An arginine on a target helix met both aspartate and valine side chains from the starting nanobody's CDR3, a loop that also paired with a neighboring target strand. The target was a Spirochaetaceae transcriptional regulator, or possibly one domain of it.

Target: MVQRFYFIEENEEIAGVYMDREIAREEAVYLKEDHPLDHFKLYSLTMAELENYPDEFDFAEDAGLVQHI

Starting nanobody: QVQLQESGGGLVQAGGSLRLSCAASGNTFIINIEGWYRQAPGKERELVASITSGGSTNYADSVKGRFTISRDNAKNTVYLQMNSLKPEDTAVYYCAADTVYDRATGSFPDGGADYWGQGTQVTVSS

The two are predicted to dock like this:
Amino acid sequence: MVQRFYFIEENEEIAGVYMDREIAREEAVYLKEDHPLDHFKLYSLTMAELENYPDEFDFAEDAGLVQHI
Amino acid sequence: QVQLQESGGGLVQAGGSLRLSCAASGNTFIINIEGWYRQAPGKERELVASITSGGSTNYADSVKGRFTISRDNAKNTVYLQMNSLKPEDTAVYYCAADTVYDRATGSFPDGGADYWGQGTQVTVSS
């Protein structure tokens, strides 16, 4: 019932957004192996929480996963 | 593909201190949150403390001011310093880790974790 969005941050910039936890995890592993000196974070926000995170909201909207109302 | 090993549990008198350790091995670079849960007999498992890869910490109200979570990245080890222990702190303490945290709460996203240690007993005598 609760929709959750998974964000990959690379060197303090959002590098990806996903709706599937396993896809996000696999992509984070791939990126770290390809860029071993970069700093990565994998974190999430629910749809309700996303309303208070405008940069993440805009990134997800640009990716076609959410819409402004 | 991540293994967690706790140590440091035992028997201690009320008012005493213990430090728990949780060593992580395997694909530890995928861990973005670590923490400690505890479970007393007949009770549900509860979050005690957590720390994210960015350094944000979270504590249960019952342990604030007494317990401190910290991480040594060079050793892939998370610590729980437990001071001013009370008989009510008696439980099995579990180390937990996950690849993702909830940014808004600073904690585990669904009240649980993907990786768990086997647990270590902490017993606080009065």

Nothing was measured experimentally: all structures and binding effects were computational predictions. Numbering is sequential along each chain, and all changes were to the binder.

The first mutant combined T99S and G112T. T99 had hydrogen-bonded to and rested against target R25, while G112 had no lasting contact. The pair was predicted to stabilize the complex and entered the parent sequence, the base for subsequent changes. S99 kept the same interactions and T112 made none, so the contacts left the gain unexplained.

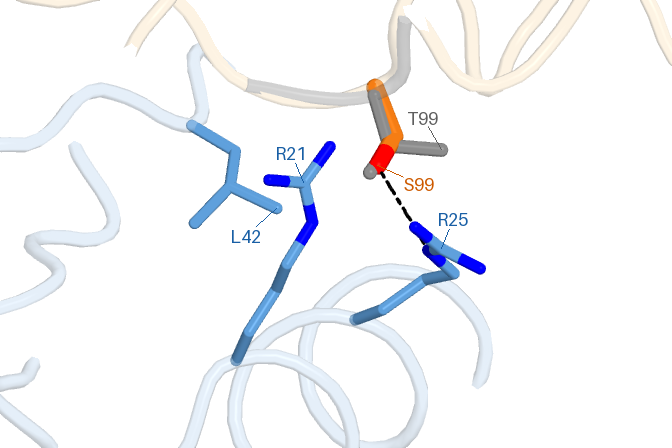
T99S is shown near target R21, R25 and L42, with the old side chain gray, the new one orange and target residues blue. In every panel, a dashed line is a polar contact in that particular model; the discussion ignores those that don't recur across predictions.

S53Y, Y101R and D114E came next. S53 had grazed target K41, Y101 had lain against target Y43 while bonding to S44, and D114 had formed salt bridges with target R21 and R25. Predicted binding was weaker. The new tyrosine found no steady partner, R101 lost the packing, and E114 lost the bridges and approached target E22. Either loss could have contributed.

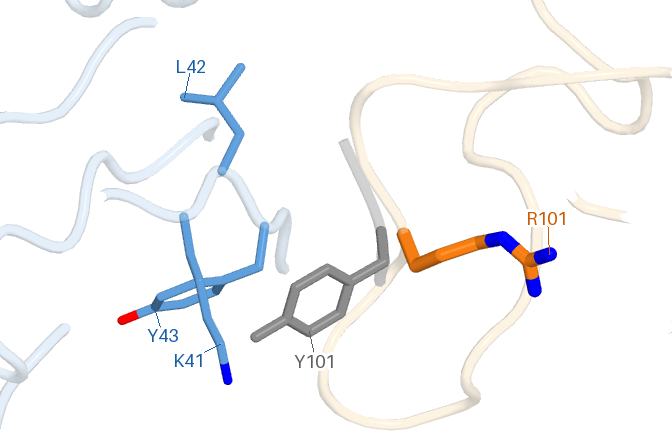
Y101R is shown beside target K41, L42 and Y43.

T105A and P109K replaced a threonine brushing target E49 and a proline resting on target R4. This was predicted to destabilize the complex greatly. A105 made no steady contact, and K109 put positive charge beside target R4, suggesting repulsion.

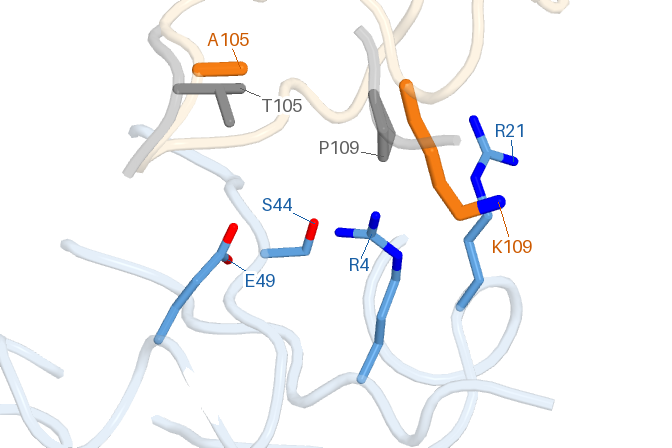
P109K and T105A appear with target R4, R21, S44 and E49.

N32L was paired with S53G. N32 had touched target K41 and L42, hydrogen-bonding to the latter's backbone, and S53 had skimmed target K41. The changes were expected to hurt. G53 made no lasting contact, while L32 kept the packing but could not supply the hydrogen bond, a plausible cost.

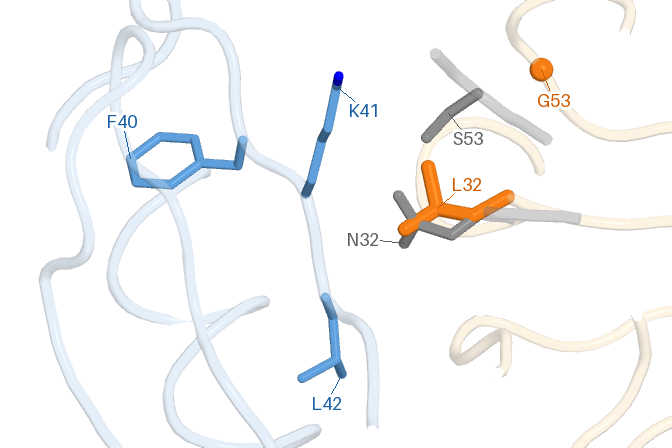
N32L and S53G appear beside target F40, K41 and L42.

Y101W and D114E altered the tyrosine on target Y43 and the aspartate bridging target R21 and R25. The mutant had weaker predicted binding. Both replacements kept those interactions, although binder N32 lost touch with target K41, and the cause remained unclear.

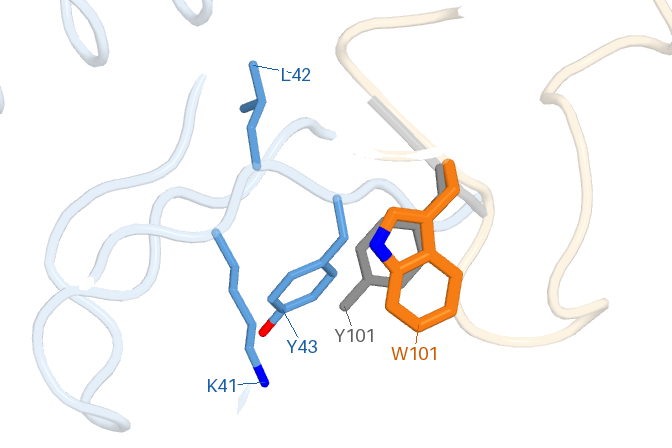
Y101W is drawn with target K41, L42 and Y43.

Y101H and R103L changed residues that both lay against target Y43. R103 also touched target L45 and Y53 and formed a salt bridge with target E56. Predicted binding was much weaker. Backbone pairing survived and leucine kept the packing, but the bridge vanished and H101 left target Y43, both probably costly.

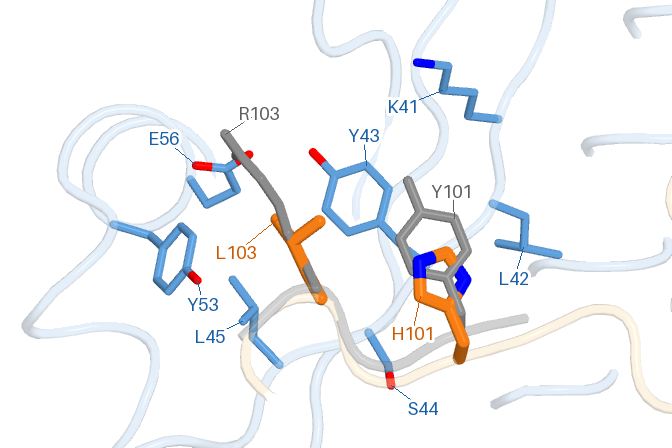
R103L and Y101H are shown with target Y43, S44, L45, Y53 and E56.

R103E and P109L replaced the arginine paired with target E56 and the proline on target R4. Together they were predicted to be very harmful. The nanobody could not be placed reliably, so repulsion between E103 and target E56 was only a possible explanation.

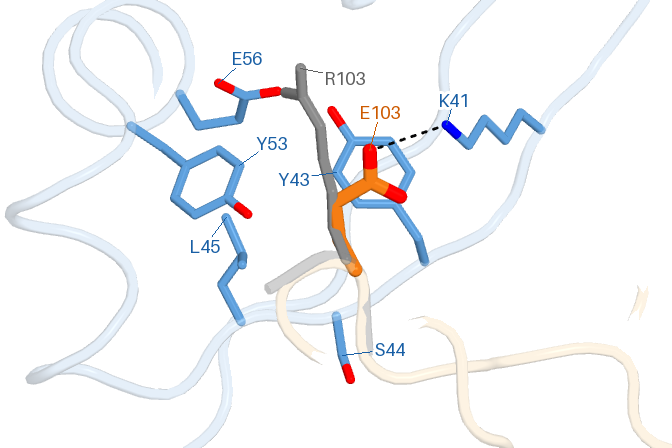
R103E is drawn with target Y43, L45, Y53 and E56.

Y101E and D114T revisited the ring on target Y43 and the bridges to target R21 and R25. The combination was predicted to destabilize the complex. E101 preserved the tyrosine's contacts, whereas T114 offered only a hydrogen bond to target R21. Lost charge pairing may have mattered, though other contacts also shifted.

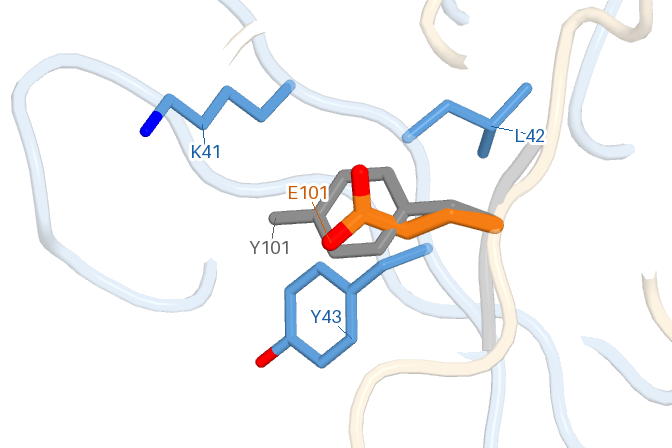
Y101E appears near target K41, L42 and Y43.

F29G and D110F removed a ring lying on target V29 and K32 and an acid paired with target R4. Predicted binding was about the same, and neither change was kept. G29 only grazed target K32, while F110 leaned on target R4 and binder P109 gained a backbone hydrogen bond to it, perhaps offsetting the losses.

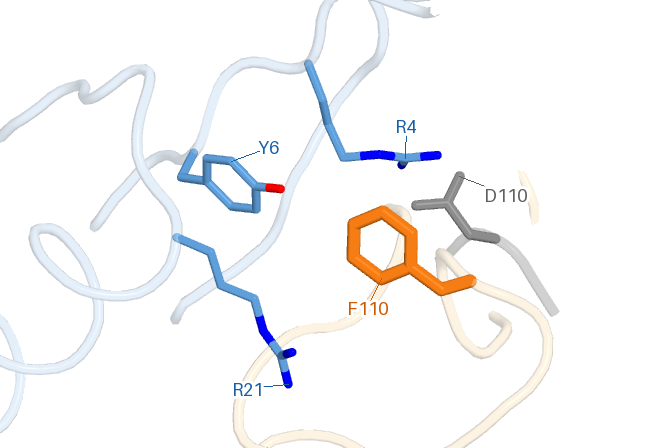
D110F is shown with target R4, Y6 and R21.

F29Q replaced the same ring, alongside A104Y at an alanine touching target E49 and Y53. The pair was predicted to be harmless but offered no clear gain and was not retained. Q29 scarcely reached target K32, and Y104 added target N52 to the alanine's contacts. The F29 ring seemed dispensable.

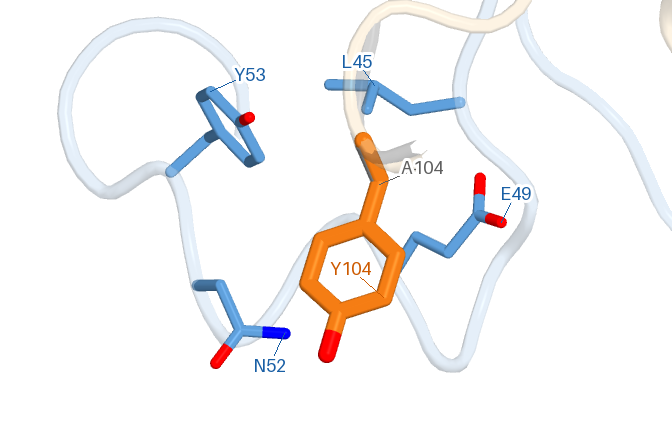
A104Y appears among target L45, E49, N52 and Y53.

F29I and D102V changed the ring on target V29 and K32 and an aspartate that bridged to target R4 near E49. They were expected to hurt badly. No dependable binding geometry emerged. Since other F29 replacements had been tolerated, losing the aspartate was the likelier cause.

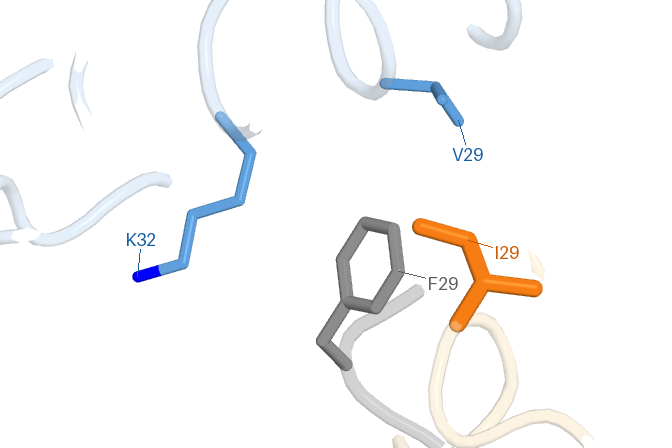
F29I is overlaid on the parent's pose beside target V29 and K32.

Y101M, R103K and D114N altered, respectively, contacts with target Y43, E56, and the R21/R25 pair. Predicted binding was weaker. Lysine preserved the arginine's interactions, but M101 lost its packing and neutral N114 lost the salt bridges, making those changes the likelier causes.

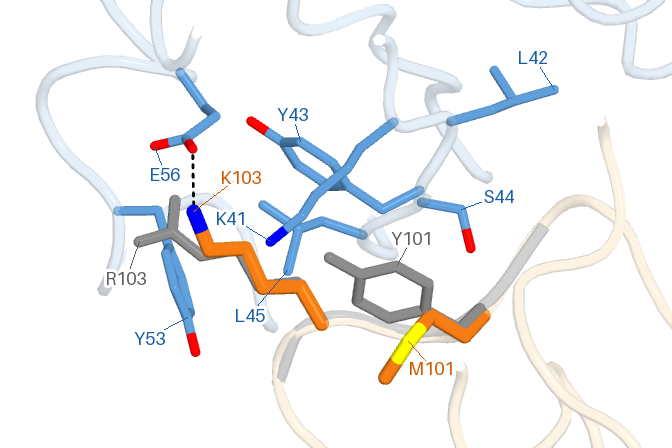
R103K and Y101M are drawn with target Y43, S44, L45, Y53 and E56.

D102Y, D110T and D114W replaced the aspartates paired with target R4 and, for D114, target R21 and R25. The mutant was predicted to destabilize the complex severely. Its placement was too uncertain to assign contacts, but stripping acids from an arginine-rich interface plausibly removed much of the attraction.

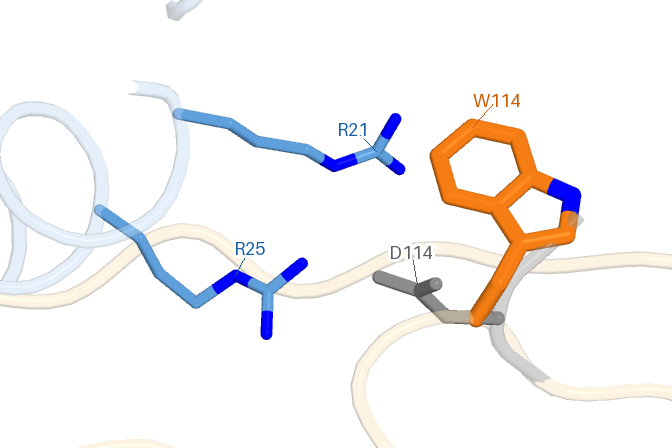
D114W is overlaid on the parent's pose near target R21 and R25.

A104G and G106N changed the alanine against target E49 and Y53 and a glycine with no steady partner. Predicted binding was stronger, and both joined the parent sequence. G104 touched the target only lightly and N106 made no lasting contact. However, the backbones of binder Y101 and R103 gained hydrogen bonds to target L42 and Y53, respectively, while Y101 gave up a bond to target S44. The loop may have settled better along the strand.

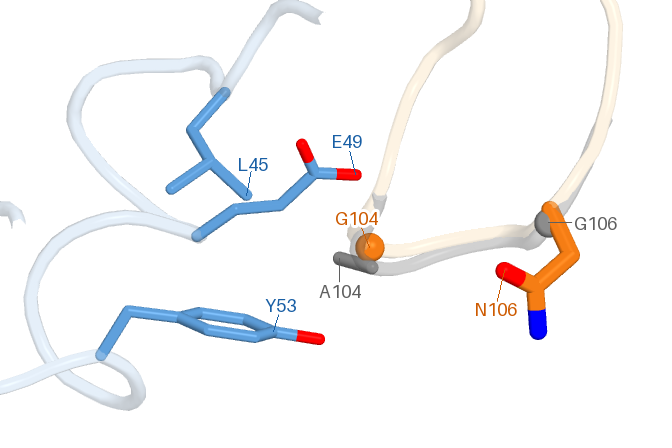
A104G and G106N appear with target L45, E49 and Y53.

S53Q, S56G and D114E followed. S53 had brushed target K41, S56 had no stable contact, and D114 had bridged target R21 and R25. The set was predicted to be helpful and was carried forward. Q53 lay against target H39 and hydrogen-bonded to it and to the target F40 backbone, while G56 stayed free. E114 kept the bridges and packed against target R21, though near E22. Glutamine's longer reach was a likely benefit, but no mutant isolated it.

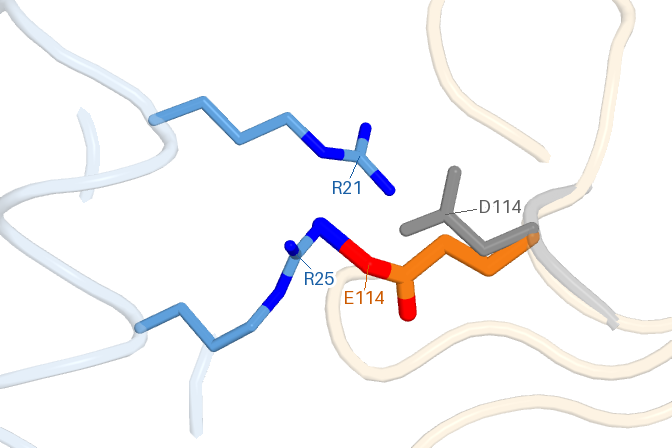
D114E is shown with target R21 and R25.

N32D and Y101L changed the asparagine bonded to the target L42 backbone and the tyrosine on target Y43. Predicted binding was far weaker. L101 maintained the packing and strand pairing, but D32 lost steady contact, possibly because aspartate lacks asparagine's hydrogen-bond donor.

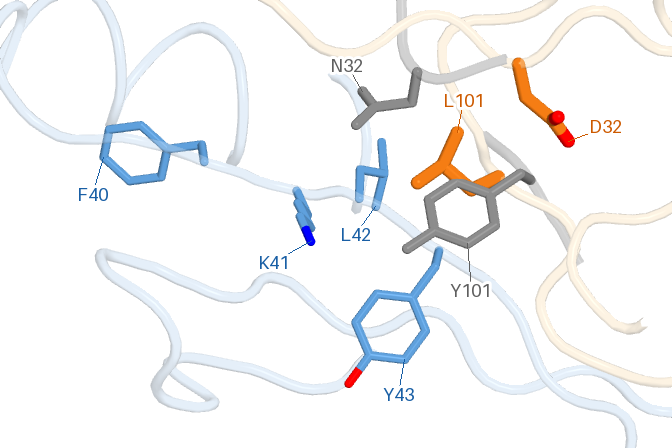
Y101L and N32D appear beside target F40, K41, L42 and Y43.

Y101F and R103W replaced the tyrosine on target Y43 and the arginine reaching across target Y43, L45 and Y53 to E56. This mutant was expected to hurt greatly. No trustworthy arrangement was found. A bulky, uncharged tryptophan seemed a likelier cause than a missing hydroxyl.

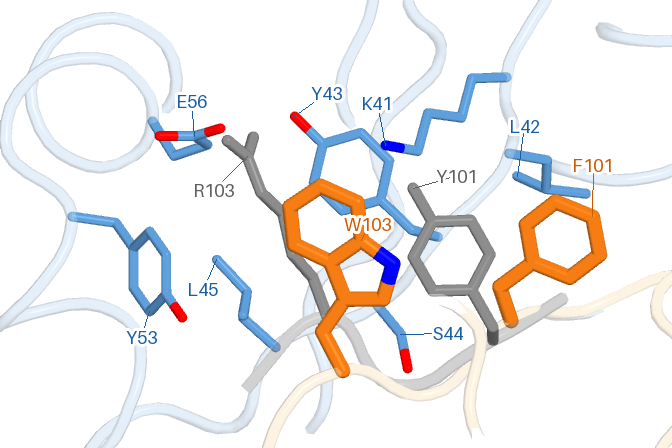
R103W and Y101F are drawn with target Y43, L45, Y53 and E56.

Y101S and D102Y altered the tyrosine paired with target L42 and S44 and the aspartate bridging to target R4. They were predicted to be very harmful. S101 kept its contacts, while Y102 traded the bridge for packing on target R4 and S44 and a hydrogen bond to target R21. The nanobody shifted and its N32 disengaged, perhaps to accommodate the larger side chain.

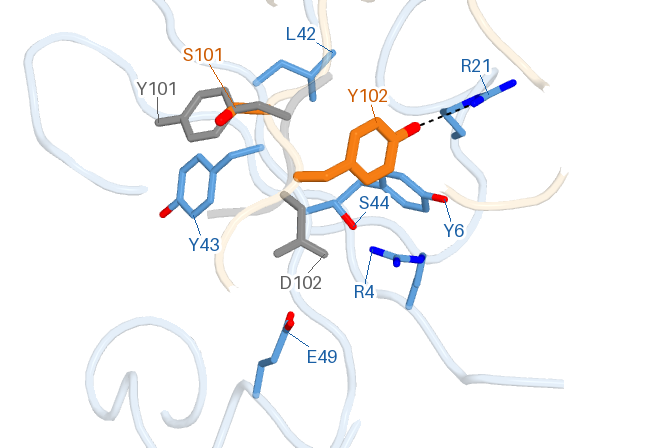
Y101S and D102Y are shown with target R4, R21, L42, Y43 and S44.

The best design carried S53Q, S56G, T99S, A104G, G106N, G112T and D114E. Its interface was modelled with confidence, and its predicted binding was much stronger than the starting nanobody's.

Final nanobody: QVQLQESGGGLVQAGGSLRLSCAASGNTFIINIEGWYRQAPGKERELVASITQGGGTNYADSVKGRFTISRDNAKNTVYLQMNSLKPEDTAVYYCAADSVYDRGTNSFPDGTAEYWGQGTQVTVSS

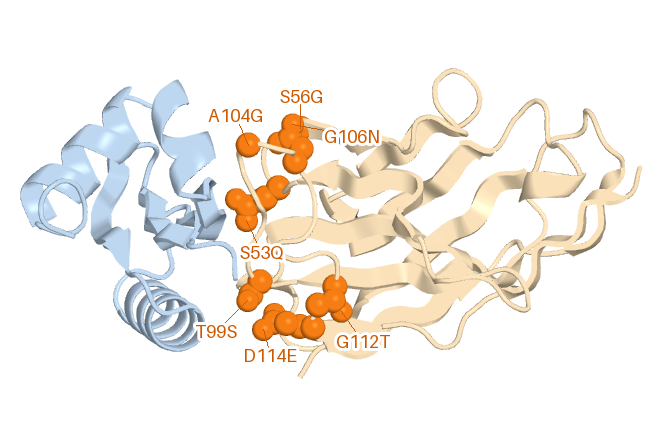
The whole final complex is shown with the target pale blue, the binder pale orange and side chains that differ from the start as orange spheres.

Overall, the predictions favored a CDR3 whose backbone paired with target L42 and S44, with V100 packed alongside and acids facing the target's arginines: D102 and D110 toward R4, D98 toward R21, and aspartate or glutamate at 114 toward R21 and R25. Binder position 103 suited a long, positive side chain reaching target E56. Tyrosine remained the choice at 101, though it was never changed alone. Outside CDR3, the predictions favored amides at 32 and 53 that could hydrogen-bond to the target backbone. Positions 29, 104 and 110 appeared more permissive, with G104 favored alongside N106.

Because changes came in groups, individual effects were inferred. The predictions argued against positive charge at binder position 109, hydrophobic or bulky replacements at 102, neutral or acidic residues at 103, and losing either the amide at 32 or the negative charge at 114.